Nanobody variants against 2-dehydro-3-deoxyphosphogluconate aldolase

The target is 2-dehydro-3-deoxyphosphogluconate aldolase from Mammaliicoccus sciuri.

Target sequence: MSCQFELEHIGINTDNQSEALELANTLSEIFNLHPRHGQKSEFAGKYFECMKSPYLGRNGHIAMRTSNLEEAVKELKEKGIKFNTDTAAYDDHERLKNIYIDQEFGGFAIHILQSNI

Starting nanobody, numbered sequentially along the chain: EVQLVESGGGVVQPGRSLRLSCAASGFRFSRSQMHWVRQAPGKGLEWIGNIIGSGEKDYNPSLKSLVTISRDDSTNTLYLQMNSLRAEDTAIYYCARINAYGPEDDPDLGPSWGKGTLVTVSS

The predicted pose of the binder on its target:
């Protein structure tokens, strides 16, 4: 069965905590979202991650999620997609949870997340 | 699950060298970003450096000439070589796994720390 992907969130680069917070609050007010404070980011709802410092991707980053990330990576590698293995993150059971594709798309870094289910 | 166990600490004379080890288990060590951090008595944490899965290293600029980080993926061991030790290098030395690129709110990707090994530089 082919892997399915869904948009998980969009990362937006800012230069510091104040800018990230202002952006997250603005987006939350515009779209009636719940703002949330994180360590690396300020969030507007579940979809907007406002980075507190410069991060991957010239224009920001896009997270896709999938139910079986390891299988998805295998399938995408067979299609010639290259991954940045230095960005790979694994849980305590050695299962892949996150990895970035080794290129930018329209100035965005793209990564794929393991869905919790 | 994840275990990080530092060893090689002890009392050492000024000017000597010391190699610390960190035995890792419970995760995919060869693909993990590993760090050394120290805490001198009564001080905050001081980052020493890291080594990523590809073997690329980065160091605290103030310590760069005195330390070398390496890894042996066949034995799941992280190393810290320290040279020309001084009294101010007396500290508890910790190894850590820190996921710089994973989503911060994923509970399975939080940082993991060892219990530390004490190095005392004393004549």
């Amino acid at each position: 069965m082919s892997c399915q992907f869904e948009l998980e969130h969009i990362g937006i680069n800012t230069d510091n905590q104040s800018e990230a917070l202002e952006l997250a609050n603005t987006l939350s007010e515009i779209f009636n979202l719940h703002p949330r404070h994180g360590q690396k980011s300020e969030f507007a709802g579940k979809y907007f991650e406002c980075m507190k410092s410069p991060y991957l991707g010239r224009n920001g980053h896009i997270a896709m999620r999938t139910s079986n990330l390891e299988e998805a990576v295998k399938e995408l590698k067979e299609k010639g997609i290259k991954f940045n293995t230095d960005t790979a993150a694994y849980d305590d059971h050695e299962r892949l949870k996150n990895i970035y594709i080794d290129q930018e798309f329209g100035g965005f870094a793209i990564h794929i997340l393991q869905s919790n289910i | 699950e994840v275990q990080l166990v530092e060893s090689g600490g002890g009392v050492v004379q000024p000017g000597r060298s010391l190699r610390l080890s960190c035995a890792a288990s419970g995760f995919r060590f060869s693909r993990s970003q590993m760090h050394w951090v120290r805490q001198a008595p009564g001080k905050g944490l001081e980052w020493i450096g890291n080594i990523i899965g590809s073997g690329e290293k980065d160091y605290n600029p103030s310590l760069k000439s005195l330390v070398t980080i390496s890894r042996d993926d066949s034995t799941n061991t992280l190393y810290l070589q320290m040279n020309s030790l001084r009294a101010e290098d007396t500290a508890i030395y910790y190894c850590a796994r820190i996921n710089a690129y994973g989503p911060e709110d994923d509970p399975d990707l939080g940082p993991s720390w060892g219990k530390g090994t004490l190095v005392t530089v004393s004549s």

All structures and binding effects here are computed estimates that only experiments could confirm.

Step 1 changes E to Y at position 104, in the binder's CDR3, and is predicted to weaken binding. The glutamate lies against target G38, Q39, K40 and F43 and hydrogen bonds to the backbone of Q39, K40 and S41. The tyrosine variant cannot be placed reliably. A carboxylate can accept hydrogen bonds from several backbone amides at once, which a bulky phenol probably cannot imitate.

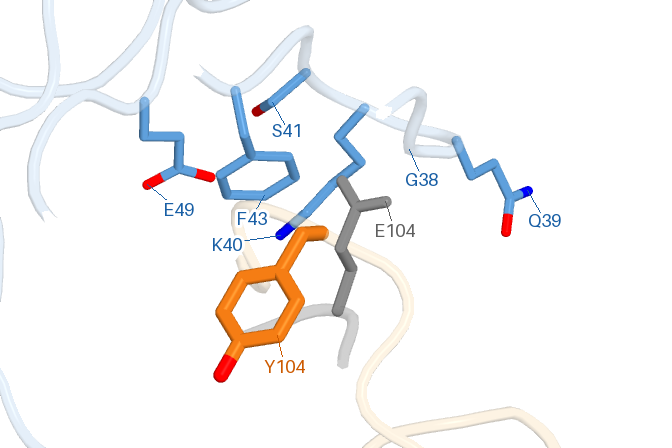
E to Y at position 104, overlaid on the earlier pose, with the old side chain gray, the new one orange and target G38 to S41, F43 and E49 blue. Each close-up shows one of several predicted models, with close polar atoms joined by dashes; a bond that most other predictions lack is treated as absent in the text.

Step 2 changes G to Q at position 102 in CDR3. Predicted binding is reduced. The glycine makes a backbone hydrogen bond to target K40, while the variant has no dependable pose. There may be too little room for a side chain as long as glutamine.

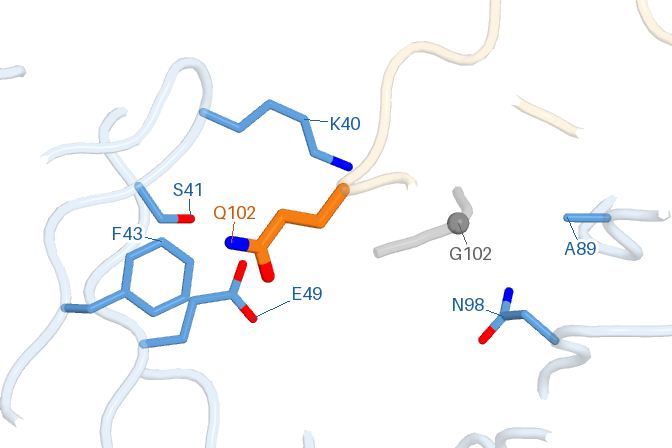
G to Q at position 102, overlaid on the earlier pose, near target K40, F43 and N98.

Step 3, Y to H at position 101 in CDR3, is computed to be unfavorable. The tyrosine rests against target L56 and T87, with backbone hydrogen bonds to Y55 and N98. With histidine the binder's placement is uncertain, and the smaller, more polar ring may cover this surface less well.

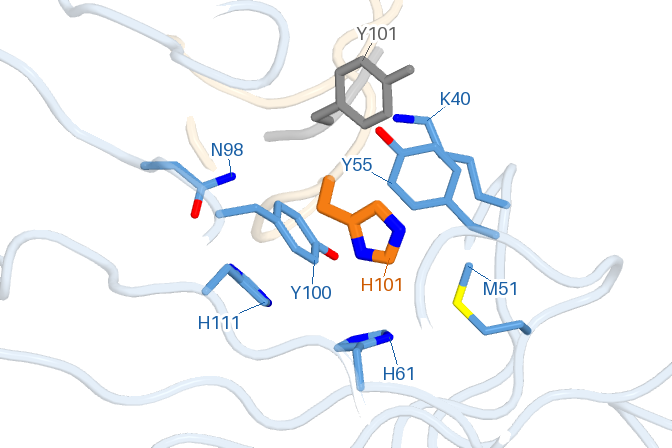
Y to H at position 101, with target Y55, N98, Y100 and H111.

In step 4, E to D at position 104 is predicted to diminish binding. The charge is preserved, yet no reliable pose emerges. Aspartate is one carbon shorter and plausibly cannot reach the target backbone at Q39 to S41 as glutamate does.

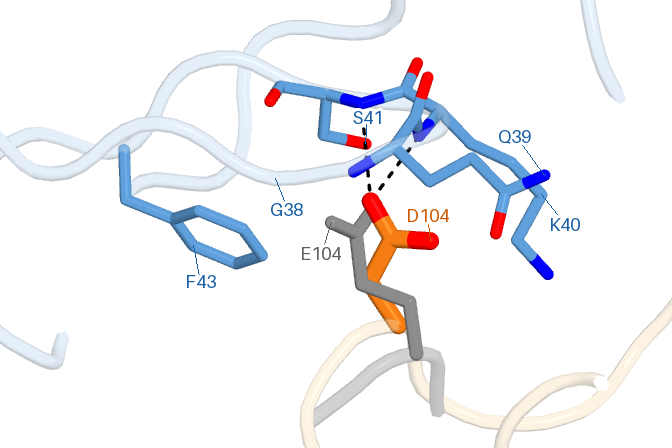
E to D at position 104, with target G38 to S41 and F43.

Step 5 changes Y to V at position 101, which is predicted to be harmful. The new contacts cannot be assigned with confidence. Valine is hydrophobic but short and branched, so it probably cannot replace the ring's contact with target L56 and T87.

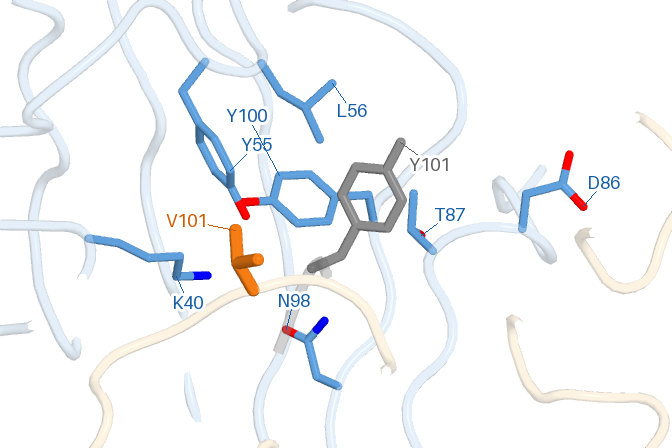
Y to V at position 101, overlaid on the earlier pose, near target Y55, L56 and T87.

Step 6 changes L to Y at position 109 in CDR3, and predicted binding is reduced. Leucine sits against target A89 and K97, whose methyl group and long hydrocarbon stem suit an aliphatic partner. The variant gives no trustworthy pose, perhaps because the rigid ring fits poorly here. The starting nanobody remains the best design so far.

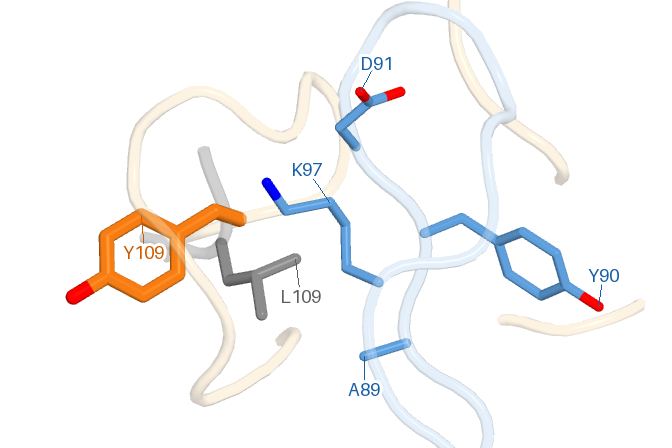
L to Y at position 109, overlaid on the earlier pose, near target A89, Y90, D91 and K97.

Step 7, I to K at position 52 in CDR2, is predicted to strengthen binding. Both side chains touch target D86. No salt bridge appears in the model, but a positive residue is plausibly a better neighbor for this aspartate than a purely hydrophobic one. K52 is carried forward.

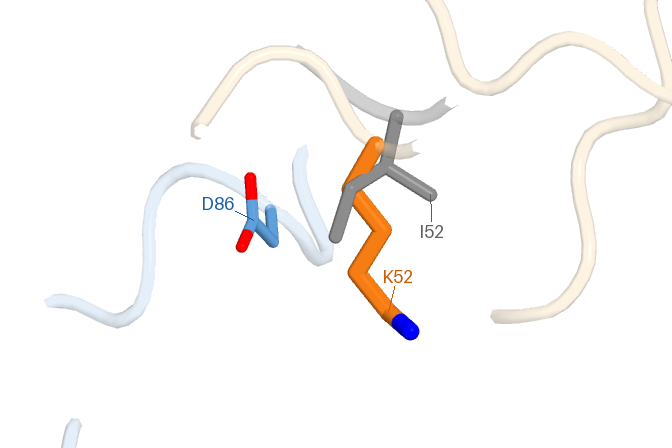
I to K at position 52, with target D86.

Step 8 changes F to Y at position 27 in CDR1, leaving predicted binding essentially unchanged. Either ring only grazes target E94, and the added hydroxyl finds no new partner on the target. F27 stays.

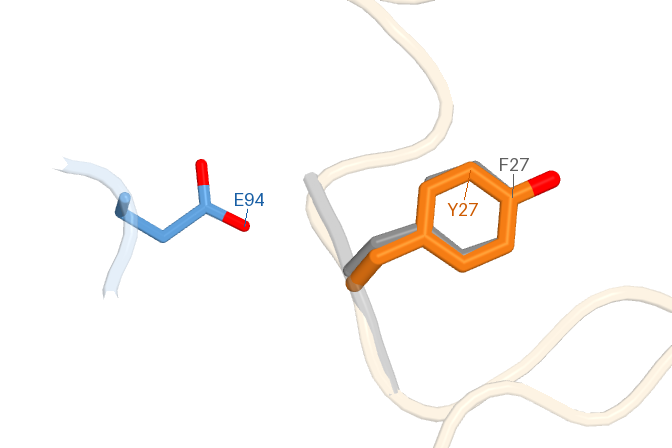
F to Y at position 27, with target E94.

In step 9, G to I at position 53 in CDR2 is predicted to boost binding. Glycine hardly reaches target D86, whereas isoleucine makes a backbone hydrogen bond to it. Elsewhere, binder R28 loses a backbone hydrogen bond to target E94. Since the new bond uses the main chain, isoleucine may help by restraining a flexible loop in a suitable shape. The best design so far now carries K52 and I53.

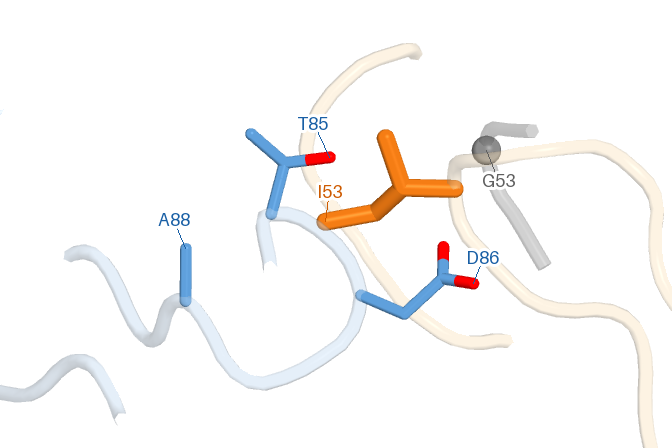
G to I at position 53, with target T85, D86 and A88.

Step 10 changes G to V at position 102 and is computed to be unfavorable. The backbone hydrogen bond to target K40 survives, and binder A100 gains one to target Y55. However, binder N99 loses contact with target A89, as does binder P103 with target N98. The branched side chain seems to push its neighbors off the surface.

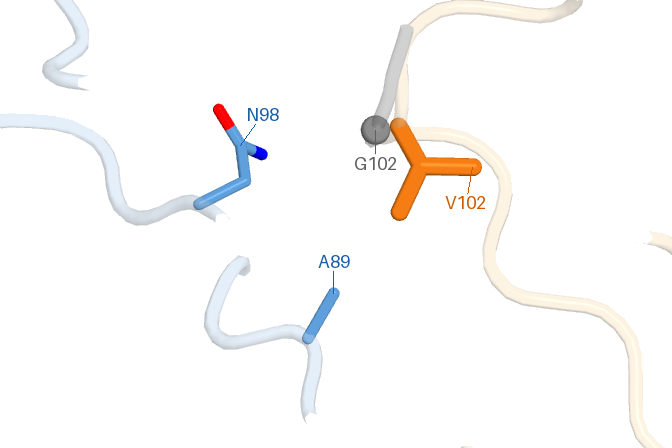
G to V at position 102, with target A89 and N98.

Step 11, A to K at position 100 in CDR3, is predicted to weaken binding. Lysine keeps alanine's backbone hydrogen bond to target K40 and adds one to Y55, so the contacts do not explain the loss. Binder A100 stays.

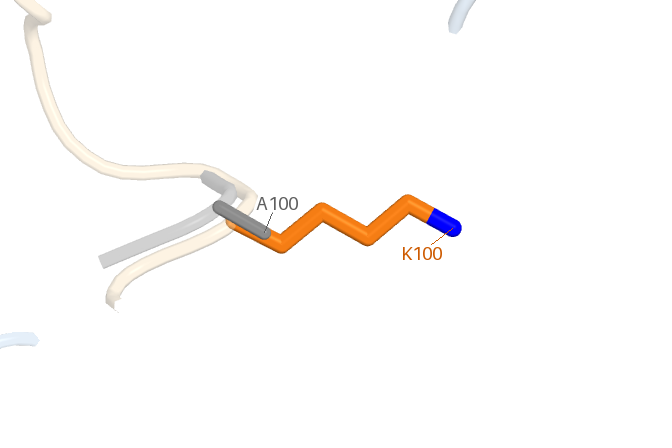
A to K at position 100, with no target residue near enough to draw.

Step 12 changes Y to S at position 101. Predicted binding is sharply reduced. In the best design so far, the tyrosine nestles among target Y55, L56, T87 and Y100 and makes a backbone hydrogen bond to N98. Serine keeps that bond, adds another to N98 and still touches both target tyrosines, but loses L56 and T87.

The effects spread. Binder I53 and A100 lose their backbone hydrogen bonds to target D86 and K40, respectively, and binder R97 loses its salt bridge to target D92. New contacts, including a salt bridge from binder R31 to target E94, apparently do not compensate. This suggests that the ring helps seat the whole binder.

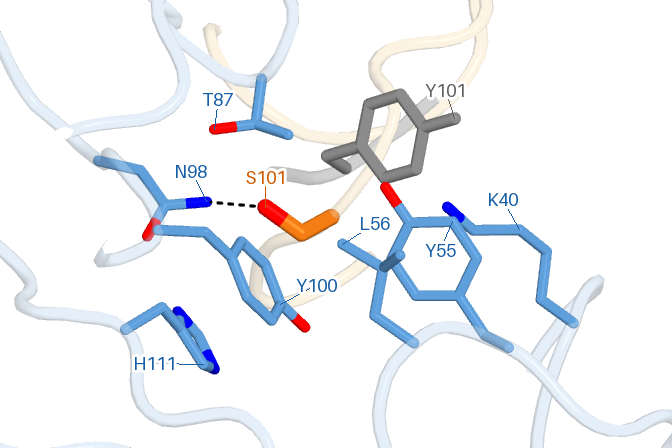
Y to S at position 101, with target Y55, L56, T87, N98 and Y100.

In step 13, L to Q at position 109 is predicted to be very harmful. Leucine's fit against target A89 and K97 gives way to an uncertain pose. Glutamine is similar in size but polar, which suggests that nonpolar character matters here along with shape.

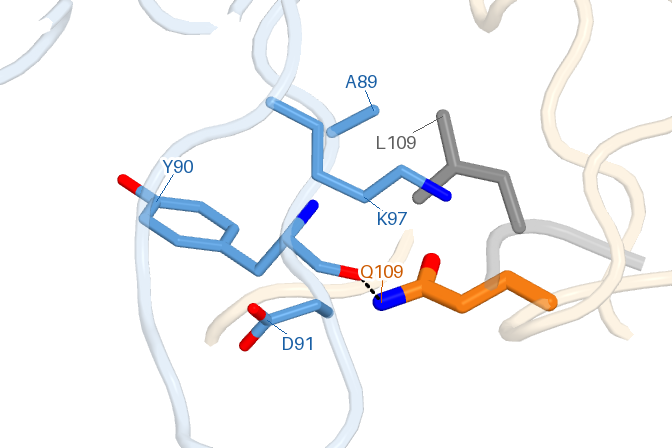
L to Q at position 109, with target A89, Y90, D91 and K97.

Step 14 repeats E to Y at position 104, now alongside K52 and I53, and is predicted to diminish binding greatly. Again the variant cannot be positioned with confidence. The CDR2 changes apparently cannot stand in for the glutamate's hydrogen bonds to target Q39, K40 and S41.

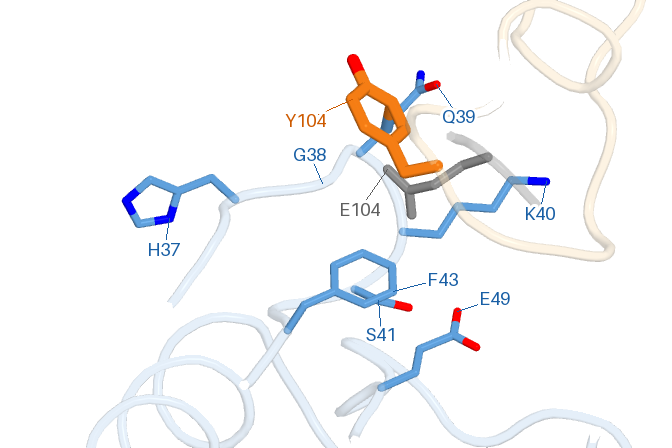
E to Y at position 104, with target H37 to S41, F43 and E49.

Step 15 repeats L to Y at position 109 on the same background, where it is computed to be strongly unfavorable. No credible pose results. As before, the ring may be too bulky for leucine's place beside target A89 and K97.

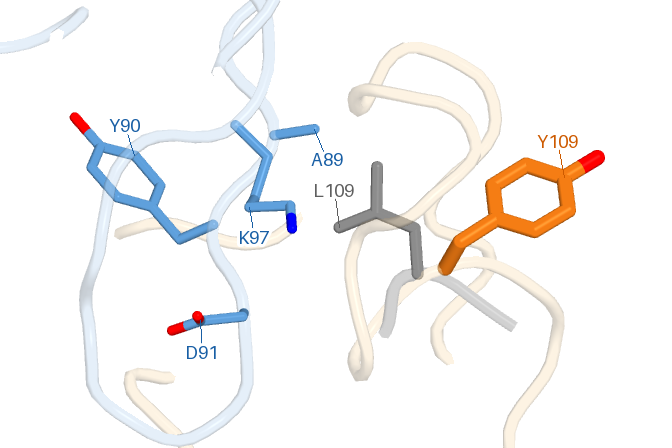
L to Y at position 109, overlaid on the earlier pose, near target A89 and K97.

Step 16 changes Y to W at position 101 and is predicted to weaken binding severely. The modelled complex is too uncertain to give new contacts. Aromatic character alone seems insufficient, and the space among target Y55, L56, T87 and Y100 may match tyrosine's particular shape.

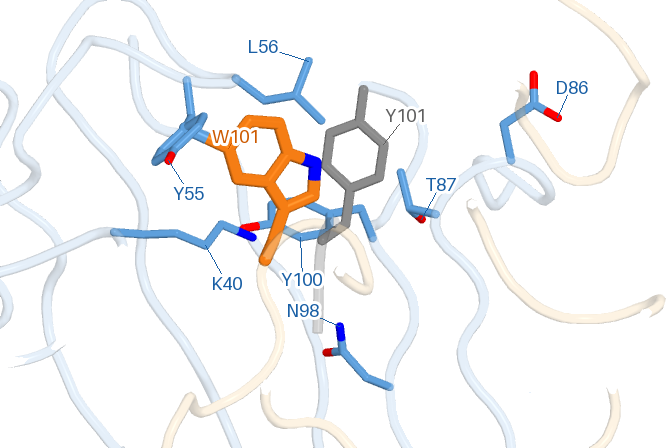
Y to W at position 101, with target Y55, L56, T87 and Y100.

Step 17 changes G to A at position 102, and predicted binding is improved. Alanine retains the backbone hydrogen bond to target K40 and adds contact with N98. A methyl group appears to fill a small gap without the crowding inferred for valine and glutamine. A102 joins K52 and I53 in the best design so far.

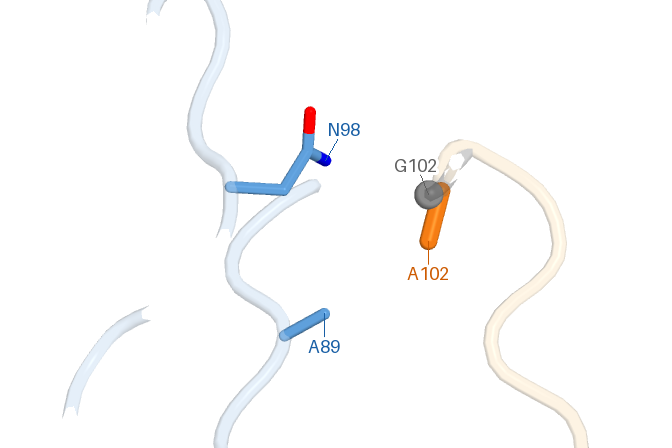
G to A at position 102, with target A89 and N98.

Step 18, Y to K at position 101, is predicted to be highly harmful. The variant's placement is unreliable. A flexible, charged chain is probably a poor substitute for the broad ring lying against target Y55, L56, T87 and Y100.

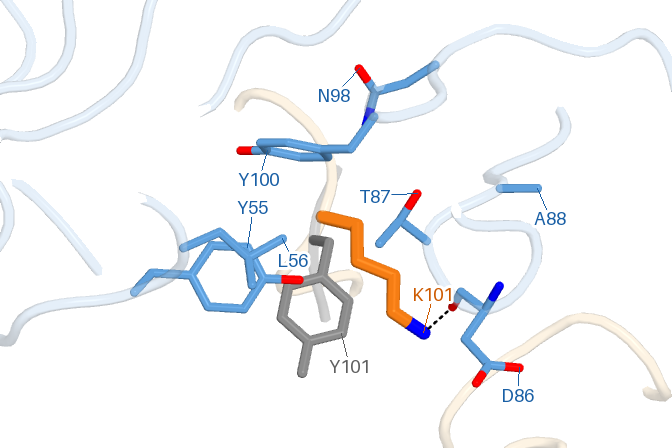
Y to K at position 101, with target Y55, L56, T87, N98 and Y100.

Step 19 changes A to E at position 102. Predicted binding is greatly reduced. Alanine contacts target K40 and N98, but glutamate yields no dependable pose. It likely overfills the space and may also bring a charge where little water can reach it.

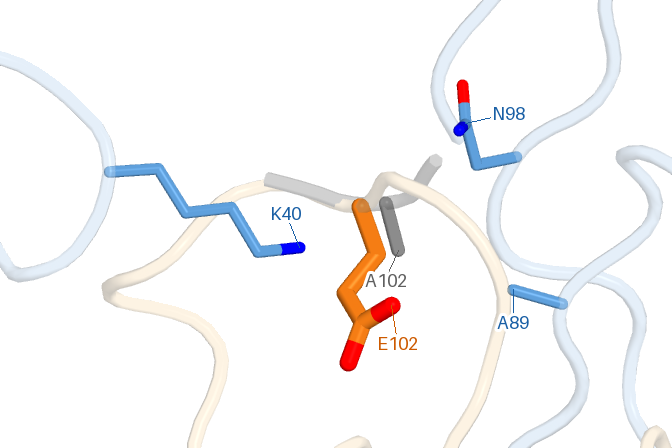
A to E at position 102, with target K40, A89 and N98.

The best design overall comes from step 17 and combines I to K at position 52, G to I at position 53 and G to A at position 102. Its predicted binding is greatly improved over the start, and its interface is modelled with moderate confidence.

Final sequence: EVQLVESGGGVVQPGRSLRLSCAASGFRFSRSQMHWVRQAPGKGLEWIGNIKISGEKDYNPSLKSLVTISRDDSTNTLYLQMNSLRAEDTAIYYCARINAYAPEDDPDLGPSWGKGTLVTVSS

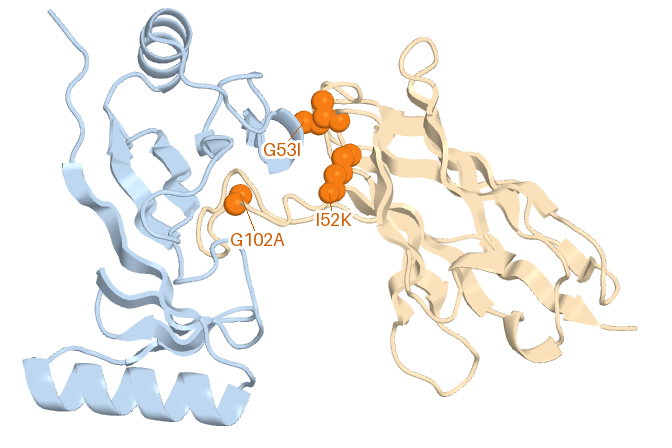
The whole final complex, with the target pale blue, the binder pale orange and the side chains that differ from the start as orange spheres.

The predictions favor a binder whose CDR3 fits this target closely. They prefer tyrosine at position 101 against target Y55, L56, T87 and Y100, alanine at 102 beside target N98, and leucine at 109 against target A89 and K97. At 104 they prefer glutamate, which reaches the target backbone at Q39 to S41, despite the like charge of target E49 nearby. Modelled salt bridges surround this core, from binder R97 to target D92, binder D105 to target R36, and binder D106 and D108 to target K97, though no step changes these residues. In CDR2, facing target D86, the predictions favor a positive side chain at 52 and isoleucine over glycine at 53.

They argue against replacing Y101, even with another aromatic residue, and against long or branched side chains at 102, a shorter acid or a ring at 104, a polar or aromatic residue at 109, and lysine at binder position 100. On this surface they favor side chains of matching size and shape, and an extra hydrogen bond does not appear to make up for disturbed packing.